Engineer: The target is an RNA-binding S4 domain-containing protein from Bacillota: MEKITISTPYIKLDQLLKWSGIVTDGSDAKILIQEGFVLVDDVQELRRGRKCYPDMVVTVKTPQDLKQLIVAKE

The starting nanobody, numbered sequentially like the target, is: QVQLQESGGGLVQAGGSLRLSCAVSGSISSFNWLDWYRQAPGKQRELVASLSSLGSARYADSVKGRFTITRDNAKNTVYLQMNSLKPEDTAVYYCHAVNSRYGLDNGFDVYWGQGTQVTVSS

Where do they meet?

Analyst: All structures and outcomes here are model predictions, not experimental measurements. The site includes the target's helix-end Glu35, loop residues Gly36, Phe37 and Pro63, and strand residues Leu39, Lys61 and Leu66. The binder reaches it with all three CDRs, plus framework Tyr37 and Leu47.

Engineer: Each step mutates the binder and is compared with the reference, the best design so far. What does Leu104→Val in CDR3 do?

Analyst: It ranks better and joins the reference. Neither side chain touches the target consistently, so contacts don't explain the gain.

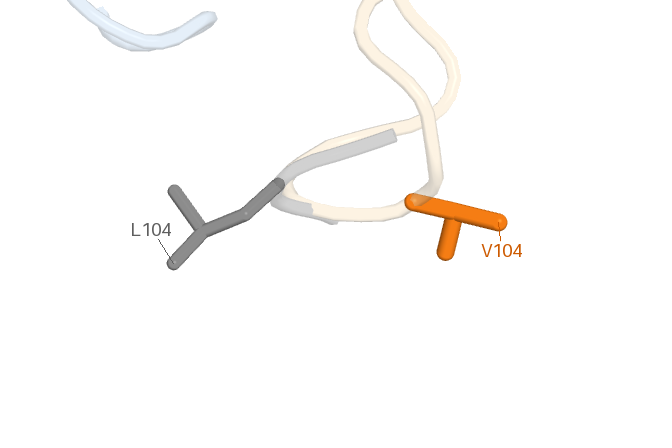
Leu104→Val, with no target residue near enough to draw; close-ups show old side chains gray, new ones orange and target residues blue. In every panel, a dashed line is a polar contact in that particular model; the discussion ignores those that don't recur across predictions.

Engineer: What about Asn32→Leu + Asp35→Gln + Ser52→Val + Phe108→Ser?

Analyst: That ranks far worse, with no reliable binding mode. In the reference, Asn32 touches target Leu39, Asp35 forms a salt bridge with target Lys61, and Ser52 hydrogen-bonds to the target's Glu35 backbone. Phe108 covers target Leu39, Thr59, Leu66 and Gln68. No single mutation can be blamed.

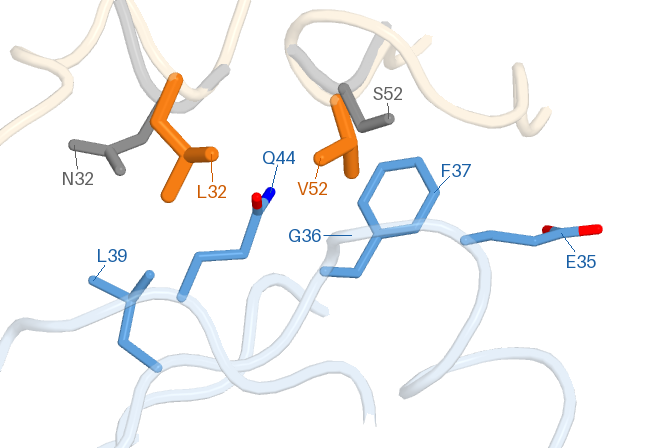
Ser52→Val and Asn32→Leu, overlaid near target Glu35, Gly36, Phe37 and Leu39.

Engineer: And Asp35→Tyr alone, in CDR1?

Analyst: It is expected to reduce affinity sharply, and the binder's placement becomes uncertain. Tyrosine is bulky and neutral, so it cannot supply the salt bridge to target Lys61.

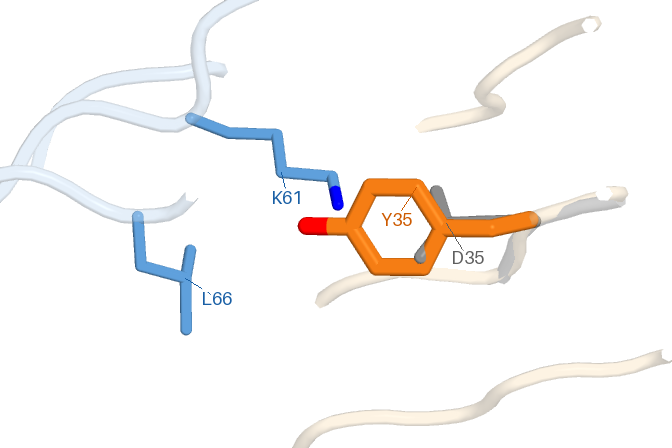
Asp35→Tyr, overlaid near target Lys61 and Leu66.

Engineer: How does Ser52→Arg in CDR2 fare?

Analyst: Far worse in the ranking, with no dependable complex. Serine nestles against target Gly36 and Phe37 while bonding to the Glu35 backbone. Arginine probably cannot fit there.

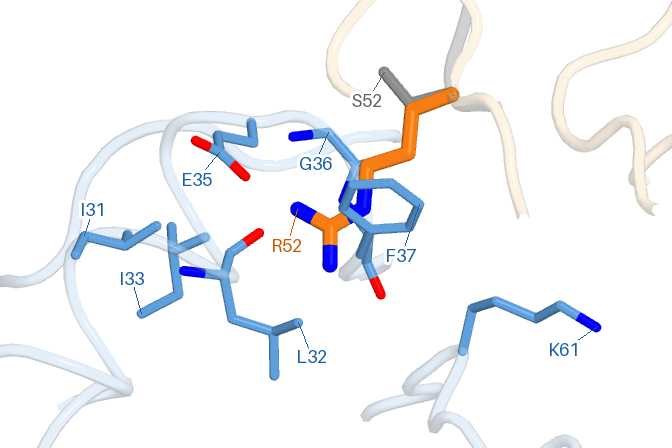
Ser52→Arg, overlaid near target Glu35, Gly36 and Phe37.

Engineer: What happens with Trp33→Leu in CDR1?

Analyst: Predicted affinity falls steeply, and no convincing pose emerges. Tryptophan spreads across target Phe37, Leu39, Lys61 and Leu66 and hydrogen-bonds to the Gly36 backbone. Leucine is hydrophobic too, but lacks both the broad ring and its donor.

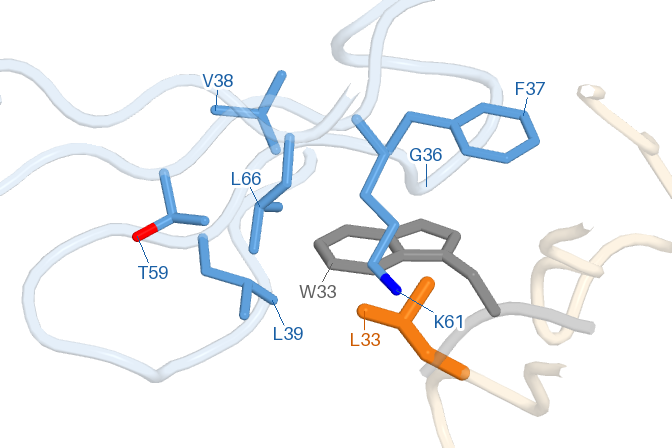
Trp33→Leu beside target Gly36, Phe37, Leu39, Lys61 and Leu66.

Engineer: And Ser50→Gly in CDR2?

Analyst: This ranks far worse, leaving the docking unresolved. Serine only grazes target Phe37 and Lys61, which hardly explains so large a drop. Glycine may loosen the binder's strand.

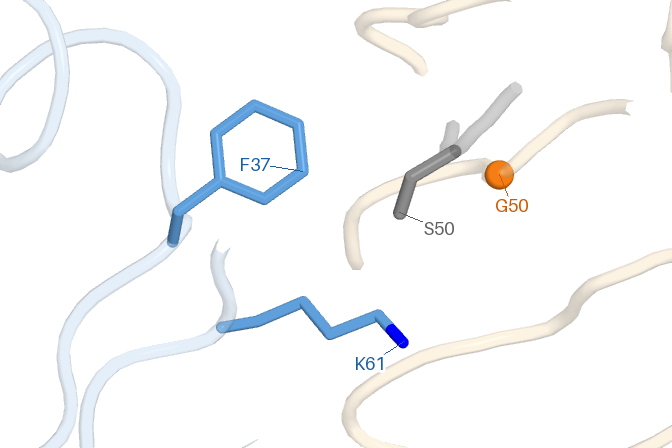
Ser50→Gly beside target Phe37 and Lys61.

Engineer: What does Asp35→Ser give?

Analyst: A far worse rank, and no trustworthy pose. Small serine fares badly just as large tyrosine does, which points to the lost charge opposite target Lys61 rather than crowding alone.

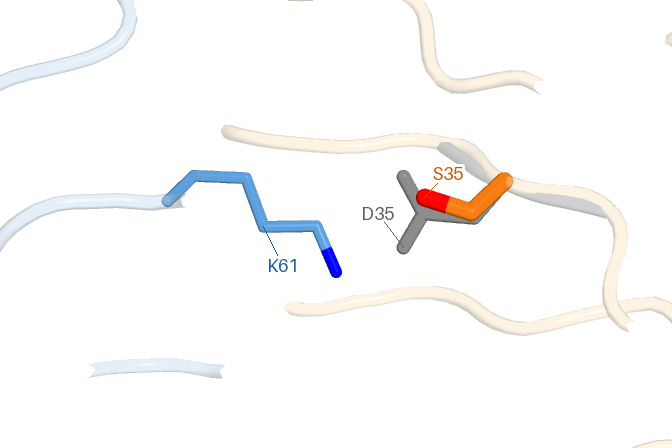
Asp35→Ser, overlaid near target Lys61.

Engineer: How about Ser52→Asp?

Analyst: It is expected to reduce affinity greatly, and the binder finds no clear seat. Aspartate lacks serine's hydroxyl donor and brings negative charge near target Glu35. Since arginine also ranks far worse, this spot seems to suit a small, neutral residue.

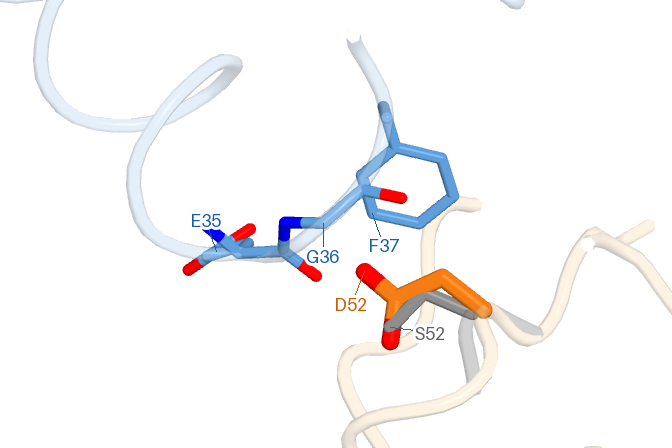
Ser52→Asp, overlaid near target Glu35, Gly36 and Phe37.

Engineer: Take Ser50→Arg + Leu54→Met + Ser56→Leu + Arg58→Thr, all in CDR2.

Analyst: The set ranks far worse, without a credible binding mode. In the reference, Leu54 meets target Leu46, Ser56 meets target Glu35, and Arg58 lies along target Leu32 and Phe37. Enlarging both serines may crowd the interface, but the effects cannot be separated.

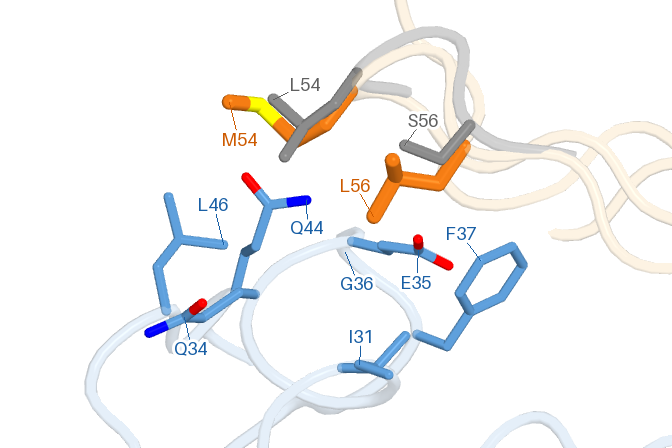
Leu54→Met and Ser56→Leu, overlaid near target Glu35, Gly36 and Leu46.

Engineer: What about Asp105→Arg in CDR3?

Analyst: It is expected to enhance affinity greatly and enters the reference. Aspartate has no lasting contact, and arginine only brushes target Asp42, but reversing the charge plausibly suits the target's acidic Asp41, Asp42 and Asp55. The binder gains hydrogen bonds from Tyr37 to the target's Pro63 backbone and from the Asn106 backbone to target Asp42, while Phe108 leaves target Gln68.

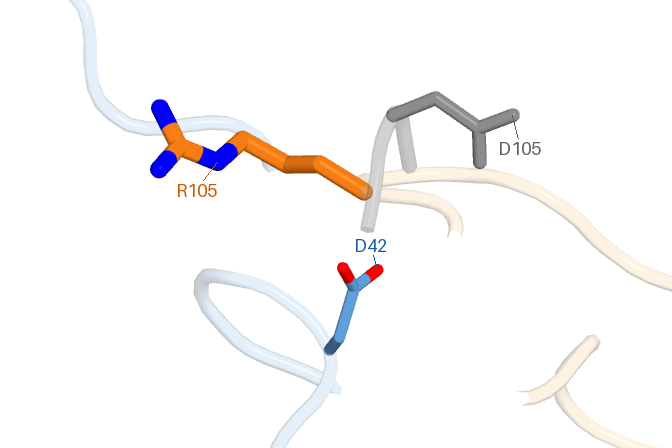
Asp105→Arg beside target Asp42.

Engineer: And Leu51→Pro + Ser52→Ala + Arg58→Ser + Arg105→Phe?

Analyst: Together they rank far worse, and the complex is poorly defined. They remove Ser52's hydroxyl, the salt bridge Arg58 now makes with target Glu35, and the positive charge at 105. Proline may also distort CDR2, where Leu51 skims target Phe37. Any of these could contribute.

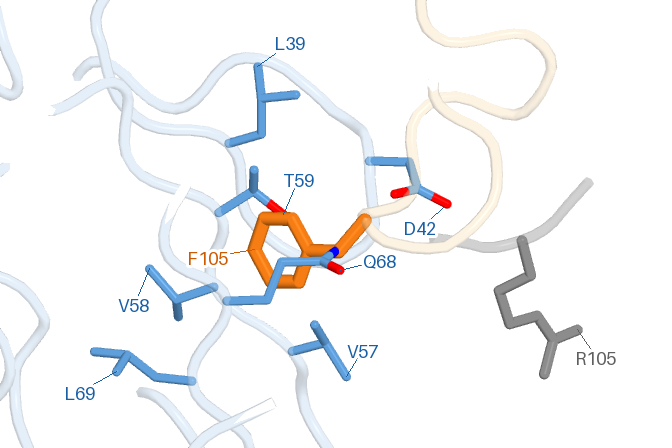
Arg105→Phe, overlaid near target Asp42, Val57 and Gln68.

Engineer: How does Leu54→Ile do?

Analyst: It ranks far worse. The side chain shifts from target Gln44 and Leu46 to Glu35 and Gly36. Binder Arg105 gains a salt bridge to target Asp55 and Phe108 regains target Gln68. However, the hydrogen bonds acquired with Asp105→Arg vanish, and Asn106 leaves target Val57. Isoleucine's branching may nudge the whole binder.

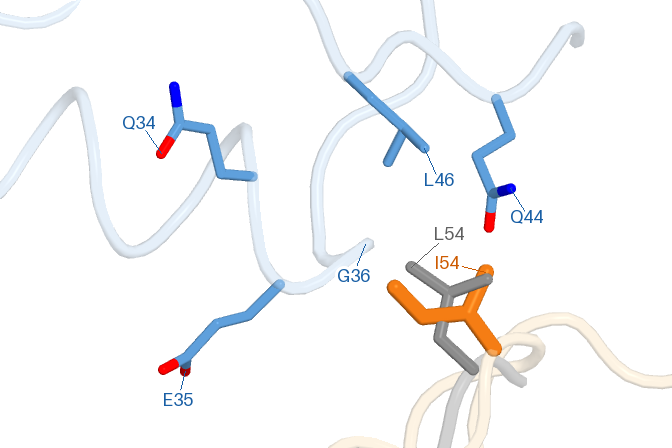
Leu54→Ile beside target Glu35, Gly36, Gln44 and Leu46.

Engineer: And Ser56→Gly?

Analyst: Expected affinity drops heavily. Serine rests against target Glu35, whereas glycine only skims Glu35 and Phe37. Binder Ser50 gains target Phe37 and Val104 reaches target Asp41 and Asp42, but Asn106 loses its hold on target Asp42, Val57 and Gln68. That distant loss may be the main cost.

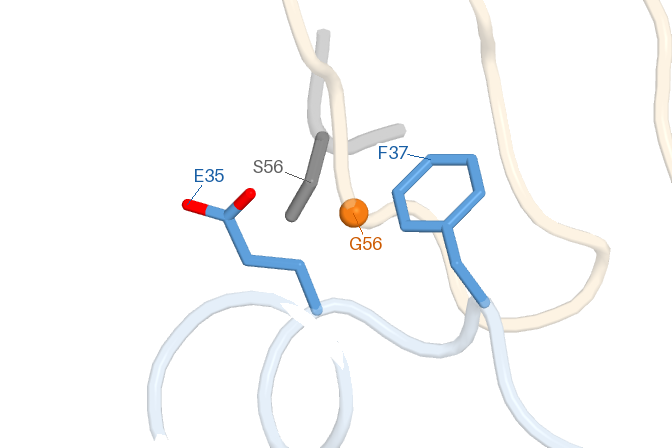
Ser56→Gly beside target Glu35 and Phe37.

Engineer: What does Asn106→Ser in CDR3 do?

Analyst: It ranks worse. The backbone hydrogen bond to target Asp42 survives, but the one to Gln68 goes, along with the Val57 contact. Asparagine's longer side chain may help seat the loop.

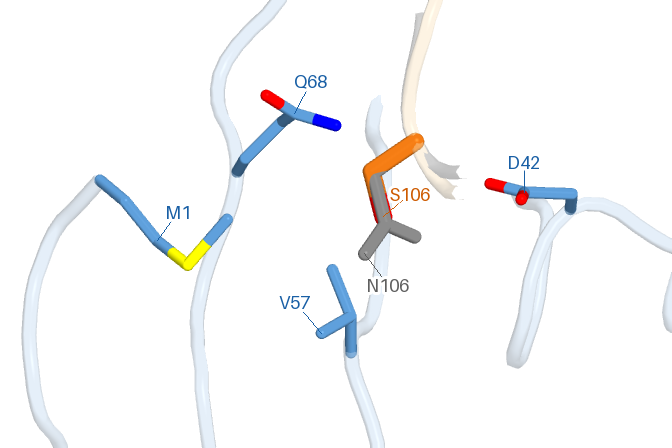
Asn106→Ser beside target Asp42, Val57 and Gln68.

Engineer: What about Leu54→Ile + Ser56→Gly + Arg58→Met + Ser100→Asn?

Analyst: This combination ranks better and becomes the reference, although its first two mutations each rank far worse alone. Ile54 meets target Glu35 and Gly36 while keeping Leu46, and Gly56 stays in light contact. Met58 trades the Glu35 salt bridge and Leu32 contact for a nonpolar fit against target Phe37 and Pro63. In CDR3, Asn100 hydrogen-bonds to the target's Asp42 backbone, where serine had no stable contact.

Binder Ser50 also settles against target Phe37, Tyr37 loses its bond to target Pro63, and Asn106 keeps its contacts. The mutations appear to depend on context, and none earns individual credit.

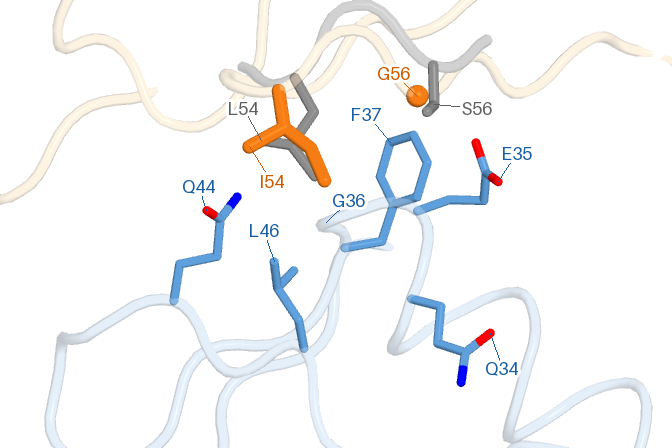
Leu54→Ile and Ser56→Gly beside target Glu35, Gly36, Phe37 and Leu46.

Engineer: And Arg105→Lys?

Analyst: The rank is essentially unchanged, so arginine stays. It now forms a salt bridge with target Asp41 and a hydrogen bond to the Asp55 backbone, while lysine only brushes Asp42. Positive charge may therefore matter more than those particular bonds.

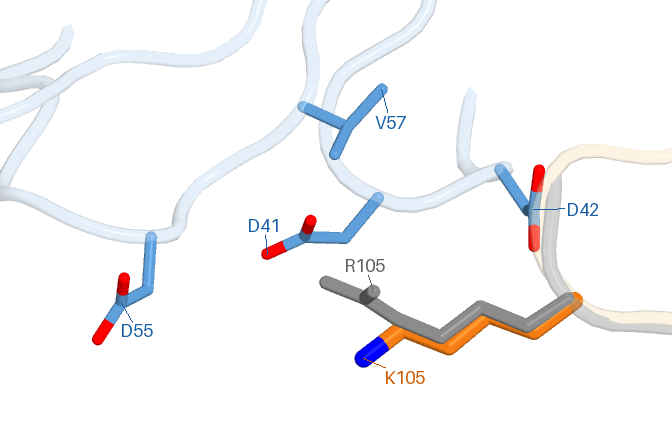
Arg105→Lys beside target Asp41, Asp42 and Asp55.

Engineer: How does Met58→Phe compare?

Analyst: It is expected to reduce affinity. The ring keeps target Phe37 and Pro63 and adds Lys61 and Thr62, but binder Ser50 loses its contact with target Phe37. Flexible methionine may fit this space better than a rigid ring.

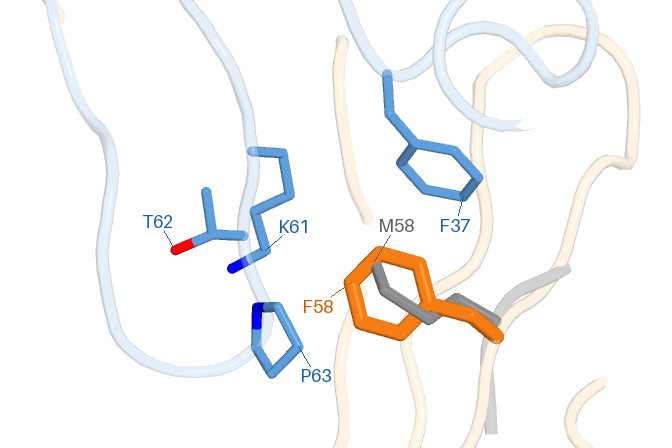
Met58→Phe beside target Phe37, Lys61, Thr62 and Pro63.

Engineer: And Asp35→Asn?

Analyst: It ranks far worse. The binder adopts a different pose, with asparagine hydrogen-bonding to the target's Pro63 backbone in place of the Lys61 salt bridge. Asparagine nearly matches aspartate in shape, which strengthens the case for charge.

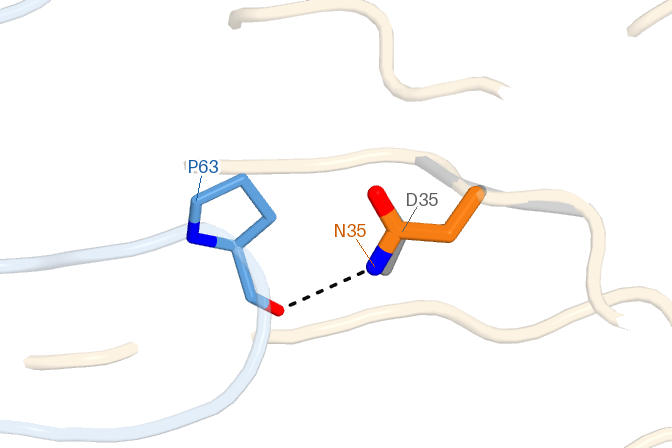
Asp35→Asn near target Pro63, with the old binder overlaid on the new pose.

Engineer: Which design is best overall?

Analyst: The one carrying Leu54→Ile + Ser56→Gly + Arg58→Met + Ser100→Asn + Leu104→Val + Asp105→Arg. It ranks far better than the start, and its interface is predicted with confidence.

Its sequence is: QVQLQESGGGLVQAGGSLRLSCAVSGSISSFNWLDWYRQAPGKQRELVASLSSIGGAMYADSVKGRFTITRDNAKNTVYLQMNSLKPEDTAVYYCHAVNNRYGVRNGFDVYWGQGTQVTVSS

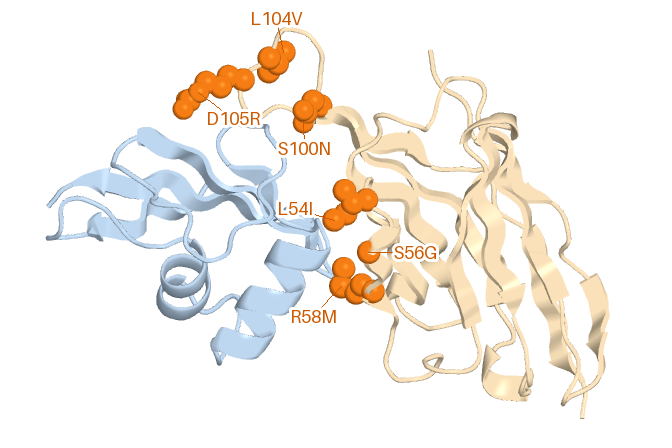
The final complex, with the target pale blue, the binder pale orange and side chains that differ from the start as orange spheres.

Engineer: What does this target want from a binder?

Analyst: The predictions favor tryptophan at binder position 33, covering the target's Phe37, Leu39 and Leu66, and aspartate at 35, paired with target Lys61. They favor small serines at 50 and 52, the latter bonding to the target's Glu35 backbone. At 58, methionine suits target Phe37 and Pro63 better than phenylalanine.

In CDR3, they favor a positive charge at 105 near the target's acidic residues, and asparagine at 106 against target Val57. Phe108 also covers target Leu39, Thr59 and Leu66, though no step tests it alone.

They disfavor neutralizing Asp35, shrinking Trp33, putting glycine at 50, or placing bulk or charge at 52. Ile54 and Gly56 are favored only in the combination with Met58 and Asn100, so avoid introducing either alone.